# A nanobody against YodB

The target is the HTH-type transcriptional regulator YodB from Pirellulaceae.

Target sequence: MSPNENRSDCPVASALDLLGDRWTLLIVRDIVLGQRFAYTEIGADEGIATNVLSNRLERLVCAEVIEQFQHPTDKRRRAYLPTEKGISLVRVLVELLVWGDAHTSATSGAEFAAAIRKDRETMIAHLEAKARQSVEEFHNQQ

Starting nanobody, numbered sequentially along the chain: EVQLVESGGGVVQPGGSLRLSCVASRITSGLVLMAWYRQTPGNQRDWLATITFKGITDYADSVKGRFTVSRDNAKNTVYLQMNSLRPEDTALYYCRDLLGWYWGQGTLVTVSS

A model of the two together, with the target as the first chain:
């Protein structure tokens, strides 16, 4: 029983089964690049309906891209932190941003794309390091 | 929750100088990629300058040679030094964290004789 019985087994197709909607990579962007770990911060600039956001976060948790933590004294306060698997999506997000800047009518992000083009590998490594450091800082404040 | 606060704006005569500051009000892992913009009434925000975590800078042609962006990582602060100011530089100046998608609230610079 396969949800994709008429679909190729290509790794791109497989990745899109998790990531390939309007919202999921924006959620990952906010968490991994923006260090927006609180539920109320994630997707705030994108107009994502609450039920959609919750559904996508659950899928990302099940796929081990992010990990959920609850505030010890307030269960309504949830935090979502990237795993190493989630941090590996930095490169995907960078390439998507550079492509979007070059090929779509997007009006923001050109400055990010320009900075990336100057030294892509160093910038990606630094973004990954910042994500790891932010996870460490979160846990040290618990 | 993250808040960027610009300061240092004011009224200055043509040819004068101002230094703007942008301070993050929340402790973070550091500022990675910061930019300055300005906006005049009825227009979109214009990009002016970018500075990376390594201090690599880039400038719009309209300000190159007159404006300098710099950073003090210990203070989570980015600066915009503006020299040789002209009436055309009158605008609301914003800093922006390009990775967290945050904007400051802006500081007004007025250049008038």
């Amino acid at each position: 029983m396969s949800p994709n019985e008429n679909r190729s087994d290509c790794p791109v197709a497989s990745a899109l089964d998790l990531l390939g909607d309007r919202w999921t990579l924006l959620i990952v962007r906010d968490i991994v690049l923006g260090q927006r770990f609180a539920y109320t911060e994630i997707g705030a600039d994108e107009g994502i309906a609450t039920n959609v956001l919750s559904n996508r976060l659950e899928r990302l948790v099940c796929a081990e891209v992010i990990e959920q933590f609850q505030h010890p004294t307030d269960k309504r306060r949830r935090a979502y932190l990237p795993t190493e698997k989630g941090i590996s999506l930095v490169r995907v997000l960078v390439e998507l941003l550079v492509w979007g800047d070059a090929h779509t009518s997007a009006t923001s992000g050109a400055e990010f794309a320009a900075a990336i083009r100057k030294d892509r590998e160093t910038m990606i490594a630094h973004l990954e390091a910042k994500a790891r450091q932010s996870v460490e800082e979160f846990h040290n404040q618990q | 929750e993250v808040q960027l606060v610009e300061s240092g704006g004011g009224v200055v005569q043509p040819g004068g100088s101002l230094r703007l500051s942008c301070v993050a009000s929340r402790i973070t892992s550091g500022l990675v990629l910061m930019a300055w913009y300005r906006q005049t009434p009825g227009n979109q925000r214009d990009w002016l300058a970018t500075i990376t975590f390594k201090g690599i800078t880039d400038y719009a042609d309209s300000v190159k040679g007159r404006f300098t962006v710099s950073r003090d990582n210990a203070k989570n602060t980015v600066y915009l030094q503006m020299n040789s100011l002209r009436p055309e530089d009158t605008a609301l100046y914003y800093c922006r964290d390009l990775l967290g998608w945050y904007w400051g609230q802006g500081t007004l610079v007025t250049v008038s004789s």

All structures and outcomes here are computed, not measured: each change in binding reflects how a structure prediction model rates that variant's interface.

## The three CDR loops

Trial 1 makes T52F/K54F in the nanobody's CDR2 and comes out behind the starting design in the prediction. Two aromatic rings replace a hydroxyl and a charge, but the model cannot place either nanobody reliably, so no contacts explain the difference. The starting design remains the baseline.

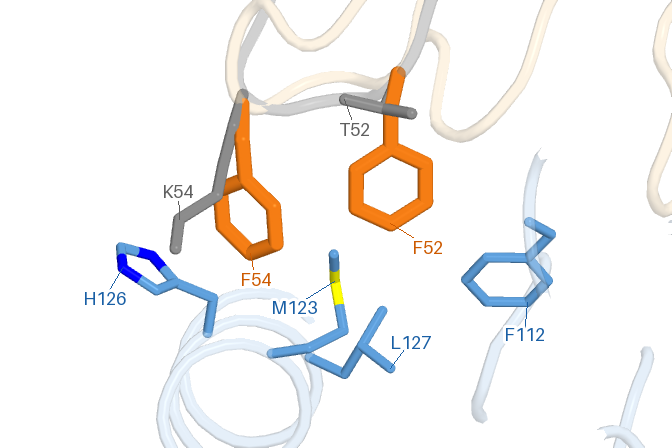
T52F/K54F near target F112, M123, H126 and L127, with the old binder overlaid on the new pose, old side chains gray, new ones orange and target residues blue. Dashes in these pictures mark polar contacts in a single prediction; the text follows the consensus of the predictions, so the two can differ.

Trial 2, V32H/W101V, is predicted to be damaging. It makes a CDR1 position more polar and removes a large ring from CDR3. The binding mode is still unresolved, leaving the cause unknown.

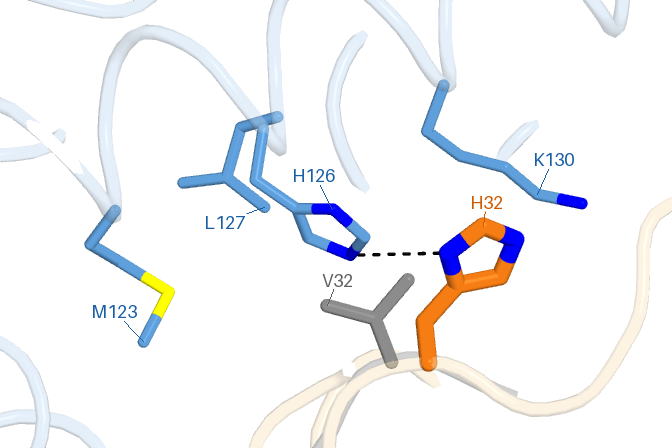
V32H with target M123, H126, L127 and K130.

Trial 3 changes CDR3 with L98F/W101R and comes out ahead in the prediction, becoming the baseline. Where there was no dependable pose, F98 now rests against target E111, while R101 lies along target R29 and forms salt bridges with D30 and D45. Those carboxylates suit an arginine and plausibly outweigh the nearby positive charges of target R29 and R36, although F98 may share the credit.

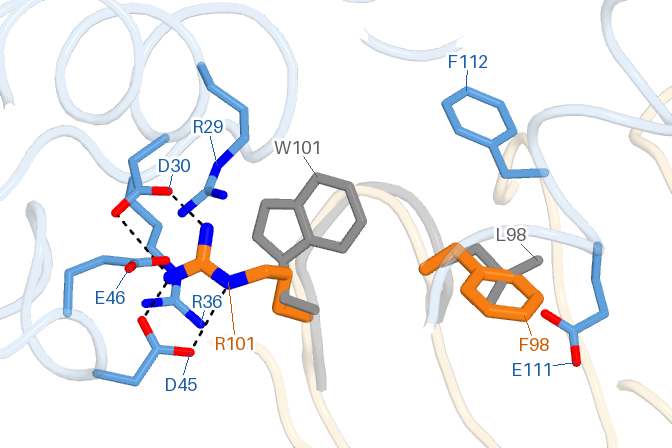
L98F/W101R with target R29, D30, R36, D45, E46, E111 and F112.

Trial 4, D58E/R96M, is predicted to be tolerated, with no real change. In CDR2, D58 only grazed target K118; the longer glutamate forms a salt bridge with it and contacts A114. In CDR3, M96 brushes target F112, where the arginine had no steady partner. CDR1 gains hydrogen bonds to target K130 and E137, but binder L33, F98 and L99 lose contacts with target A115, E111 and F112, respectively. Gains and losses may cancel, and the baseline stays.

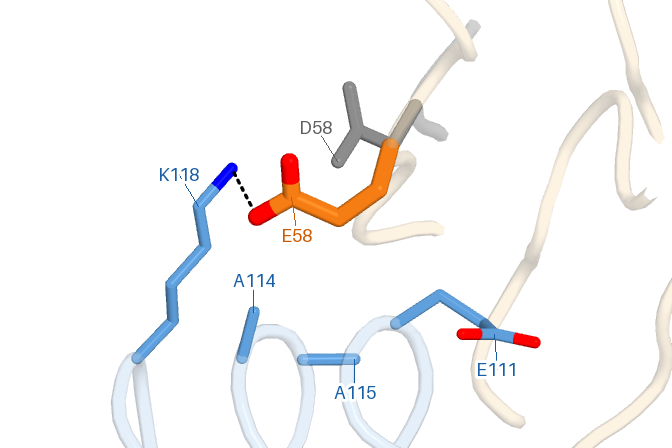
D58E with target E111, A114, A115 and K118.

Trial 5, T28W/F98K, falls far behind in the prediction. T28 in CDR1 had only glancing contact with target K130 and E137, while F98 lay against E111. A lysine might seem a good partner for that glutamate, yet the pose becomes uncertain. Either the added bulk at 28 or the lost ring at 98 could be responsible.

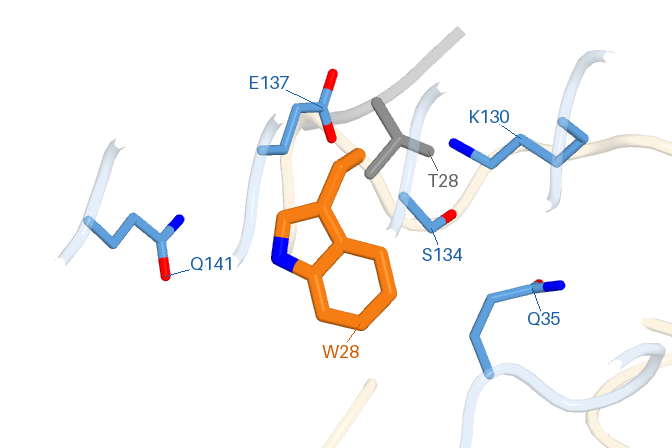
T28W with target Q35, K130, S134, E137 and Q141.

## CDR2 and CDR3

In trial 6, the CDR2 pair T52P/F53I is predicted to be severely damaging. T52 skimmed target A115 and F53 lay against M123 and H126; the variant has no reliable placement. Proline restricts the backbone and removes its amide hydrogen, so a distorted loop is one possibility, and the change from a flat ring to a branched side chain is another.

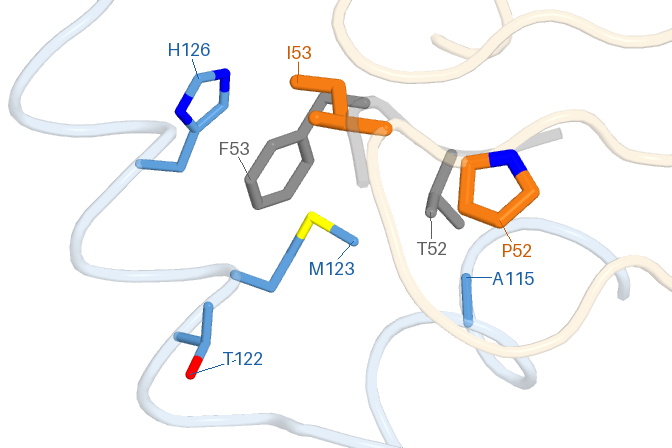
T52P/F53I overlaid on the earlier pose, with target A115, T122, M123 and H126.

Trial 7 puts F98I/L99R into CDR3 and comes out far behind in the prediction, with no clear binding mode. Binder L99 sat among target L33, F112 and L127, a hydrophobic patch where burying an arginine's charge would probably be costly. The ring at 98 goes too, so the blame cannot be divided.

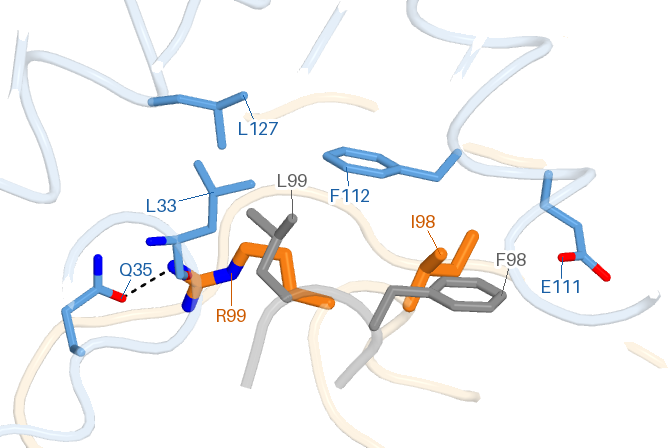
F98I/L99R with target L33, Q35, E111, F112 and L127.

Trial 8, G100A/R101A, is predicted to be damaging. In the baseline, the G100 backbone hydrogen-bonds to target R36 and R101 pairs with D30 and D45. Alanine cannot make those salt bridges, and at 100 it may restrict a turn that glycine allows. The model no longer settles on a pose.

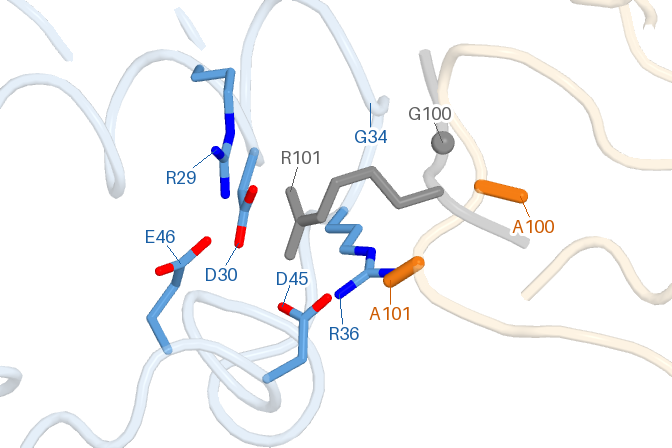
G100A/R101A overlaid on the earlier pose, with target R29, D30, G34, R36, D45 and E46.

## CDR1, CDR3 and the start of CDR2

Trial 9, T28W/Y102N, comes out level in the prediction and is not kept. W28 spreads across target Q35, S134, E137 and Q141, with a backbone hydrogen bond to S134, well beyond the threonine's reach. In CDR3, Y102 grazed target R36 and E41, and N102 grazes only R36. Binder F98 trades target E111 for G109 and F112, R101 adds a salt bridge to E46, and binder L33 leaves A115. More contact does not guarantee a better prediction. Still, W28 can be accommodated, which points to F98K as the likelier problem in trial 5.

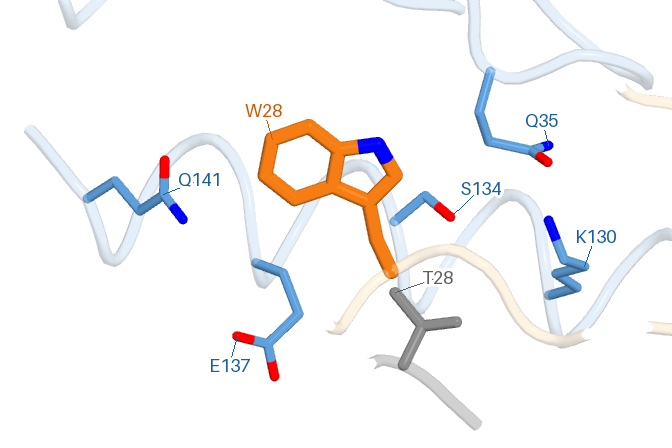
T28W with target Q35, K130, S134, E137 and Q141.

Trial 10, L33N/L99I, is predicted to be highly damaging and leaves the pose undefined. Binder L33, in CDR1, covered target F112 and A115, a nonpolar surface that offers an asparagine amide little. Isoleucine at 99 keeps the hydrophobic character used against target L33, F112 and L127, making L33N the more natural suspect.

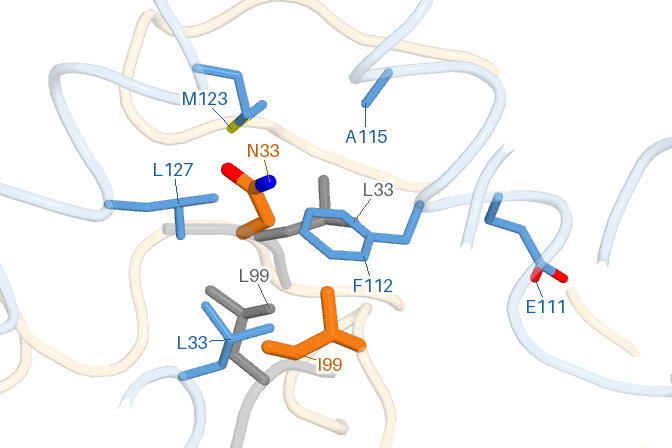
L33N/L99I overlaid on the earlier pose, with target L33, E111, F112, A115, M123 and L127.

With T50N/L99N, trial 11 lands far behind in the prediction and cannot be docked with confidence. T50, in CDR2, made only slight contact with target E111, whereas L99 occupied the hydrophobic patch. As with arginine, a polar group at 99 probably gives up water without finding a partner, though T50N may contribute.

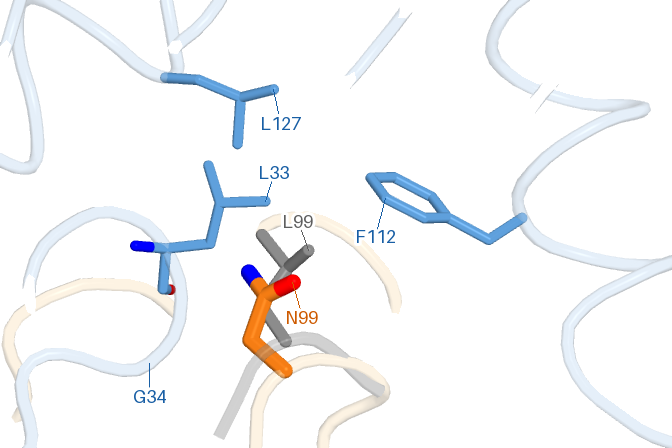
L99N overlaid on the earlier pose, with target L33, G34, F112 and L127.

Trial 12 alters CDR2 with T50E/I56G, and the predicted damage is large. The old residues only brushed target E111 and K118, respectively, so lost contacts hardly explain why the pose dissolves. A glutamate near E111 could be repelled, or glycine could loosen the loop.

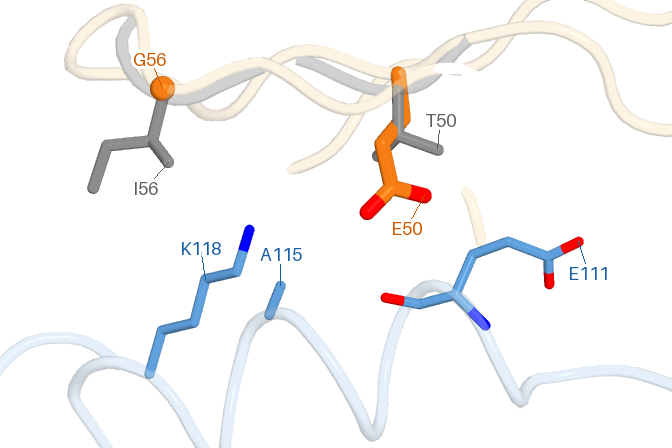
T50E/I56G overlaid on the earlier pose, with target E111, A115 and K118.

Trial 13, R101E/Y102I, comes out behind in the prediction, again without a trustworthy pose. The mutations remove the tyrosine's light contact with target R36 and E41 and reverse the charge facing D30 and D45. Although target R29 and R36 could in principle welcome a glutamate, this result and trial 8 suggest that the acidic neighbours decide the preference at 101.

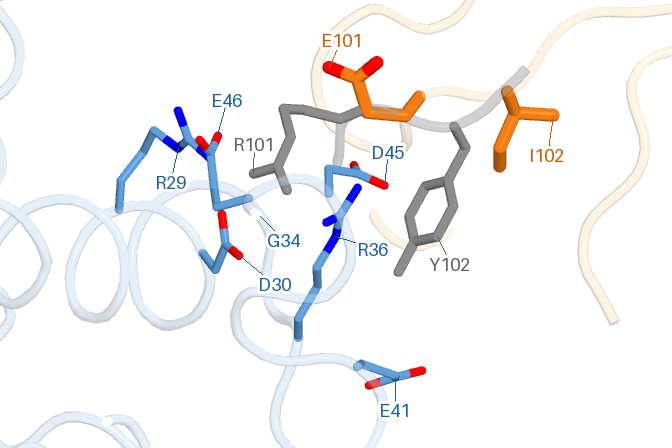
R101E/Y102I with target R29, D30, G34, R36, E41, D45 and E46.

Trial 14, I27R/L99I, is predicted to be strongly advantageous and becomes the baseline. In CDR1, I27 had no steady contact; R27 forms a salt bridge with target E41 and a hydrogen bond to the Q35 backbone. I99 keeps the leucine's contacts with target L33 and L127 but exchanges F112 for M123.

The pose shifts as well. Binder R26 gains a salt bridge to target E137 and a backbone hydrogen bond to K130, and V32 reaches M123. Binder L33 leaves target A115, while Y37 and F98 lose E111. A new polar anchor and a reseated hydrophobic contact could both help, and neither is isolated. L99I's presence here strengthens the case against L33N in trial 10.

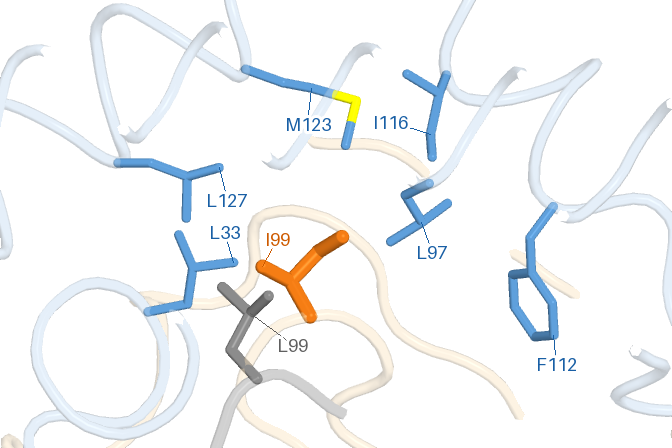
L99I with target L33, L97, F112, I116, M123 and L127.

## CDR1 and CDR2

Trial 15 makes S29T/L33F in CDR1 and comes out behind in the prediction. S29 skimmed target L33, L127 and K130, whereas T29 contacts G34. Binder L33 lay against target F112 and I116; F33 keeps F112 but meets E111 and A115 in place of I116. The pose moves, bringing binder F53 to target M123, R96 to S108 and I99 to F112, but costing R26 its bonds to K130 and E137 and V32 its contact with M123. The larger ring may push the nanobody out of register.

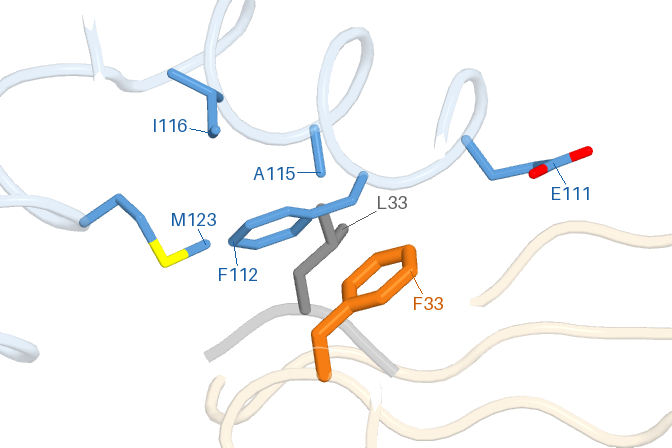
L33F with target E111, F112, A115, I116 and M123.

In trial 16, F53G/K54T in CDR2 is predicted to be tolerated, and the baseline is unchanged. F53 lay against target T122 and H126 with a backbone hydrogen bond to D119; glycine only grazes D119. T54 lacks the lysine's salt bridge to D119 but still hydrogen-bonds to it and contacts both it and T122. Neither the ring nor the charge seems essential in this pose, which makes the proline a likelier culprit in trial 6.

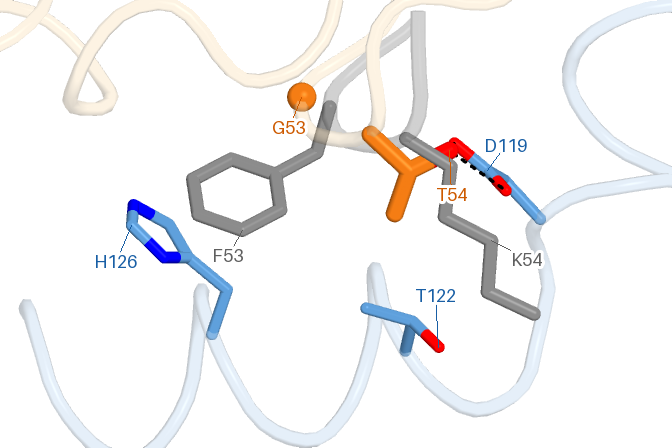
F53G/K54T with target D119, T122 and H126.

Trial 17, V32D/T50W, is predicted to be damaging. V32 nestled against target M123, H126 and L127; aspartate leaves M123 and adds a hydrogen bond to H126 and a salt bridge to K130. T50 contacted target F112, whereas W50 lies along E111, A115 and K118 and hydrogen-bonds to the E111 backbone. Binder L33 and F53 gain target A115 and M123, respectively, but R26 loses K130 and E137, and R27 loses Q35. As in trial 15, the new contacts apparently fail to repay the lost CDR1 bonds.

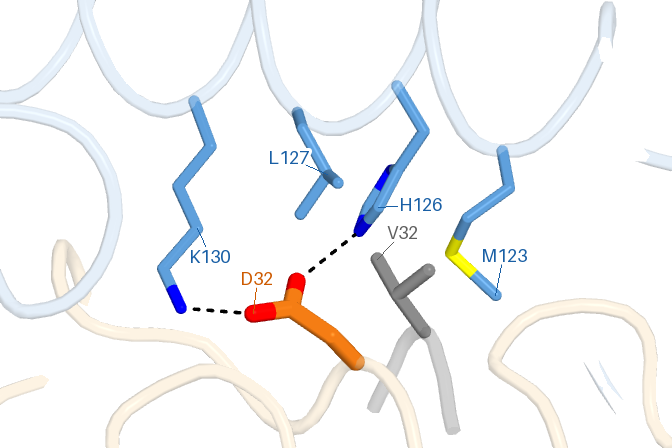
V32D with target M123, H126, L127 and K130.

Trial 18, L33G/I56L, finishes far behind in the prediction, with no dependable pose. Glycine removes the side chain that covered target F112 and I116. That seems more consequential than swapping isoleucine for leucine beside target K118, though the two are not separated.

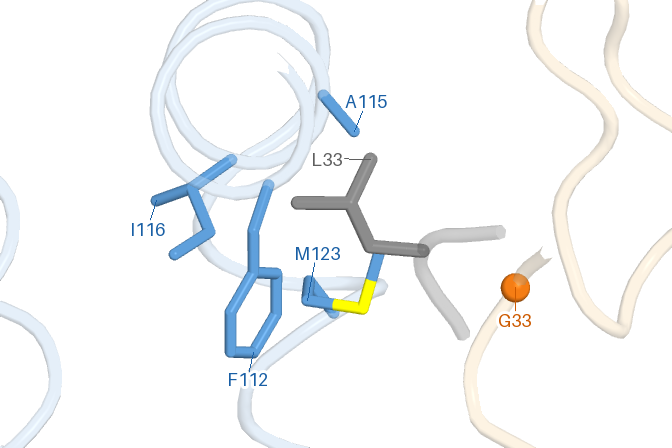
L33G with target F112, A115, I116 and M123.

## The interface as a whole

The best design is that of trial 14, carrying I27R/L98F/L99I/W101R. It comes out far ahead of the start in the prediction, although its modelled interface is only moderately confident.

Final sequence: EVQLVESGGGVVQPGGSLRLSCVASRRTSGLVLMAWYRQTPGNQRDWLATITFKGITDYADSVKGRFTVSRDNAKNTVYLQMNSLRPEDTALYYCRDFIGRYWGQGTLVTVSS

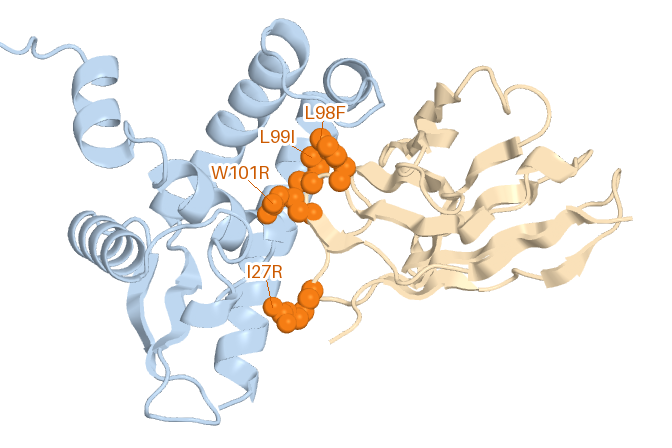
The final complex, with the target pale blue, the binder pale orange and the side chains that differ from the start as orange spheres.

The predictions favor a hydrophobic centre: binder V32 against target M123, H126 and L127, binder L33 against F112 and I116, F98 against L97 and F112, and I99 against target L33, M123 and L127. Medium aliphatic side chains appear to suit 32, 33 and 99, and an aromatic ring suits 98.

Around that centre, they favor arginines facing the target's acids: binder R101 with D30, D45 and E46, R27 with E41, and R26 with E137. Binder G100 adds a backbone hydrogen bond to target R36. CDR2 meets target D119 through T52, F53 and K54, with apparent latitude at 53 and 54.

Since every trial pairs two mutations, the warnings for individual positions are inferences. The predictions argue against polar or charged residues in the centre, a much larger or smaller side chain at binder 33, replacing T50, proline at 52, and removing or reversing the charge at 101. They also disfavor new contacts gained at the expense of the bonds made by binder R26 and R27.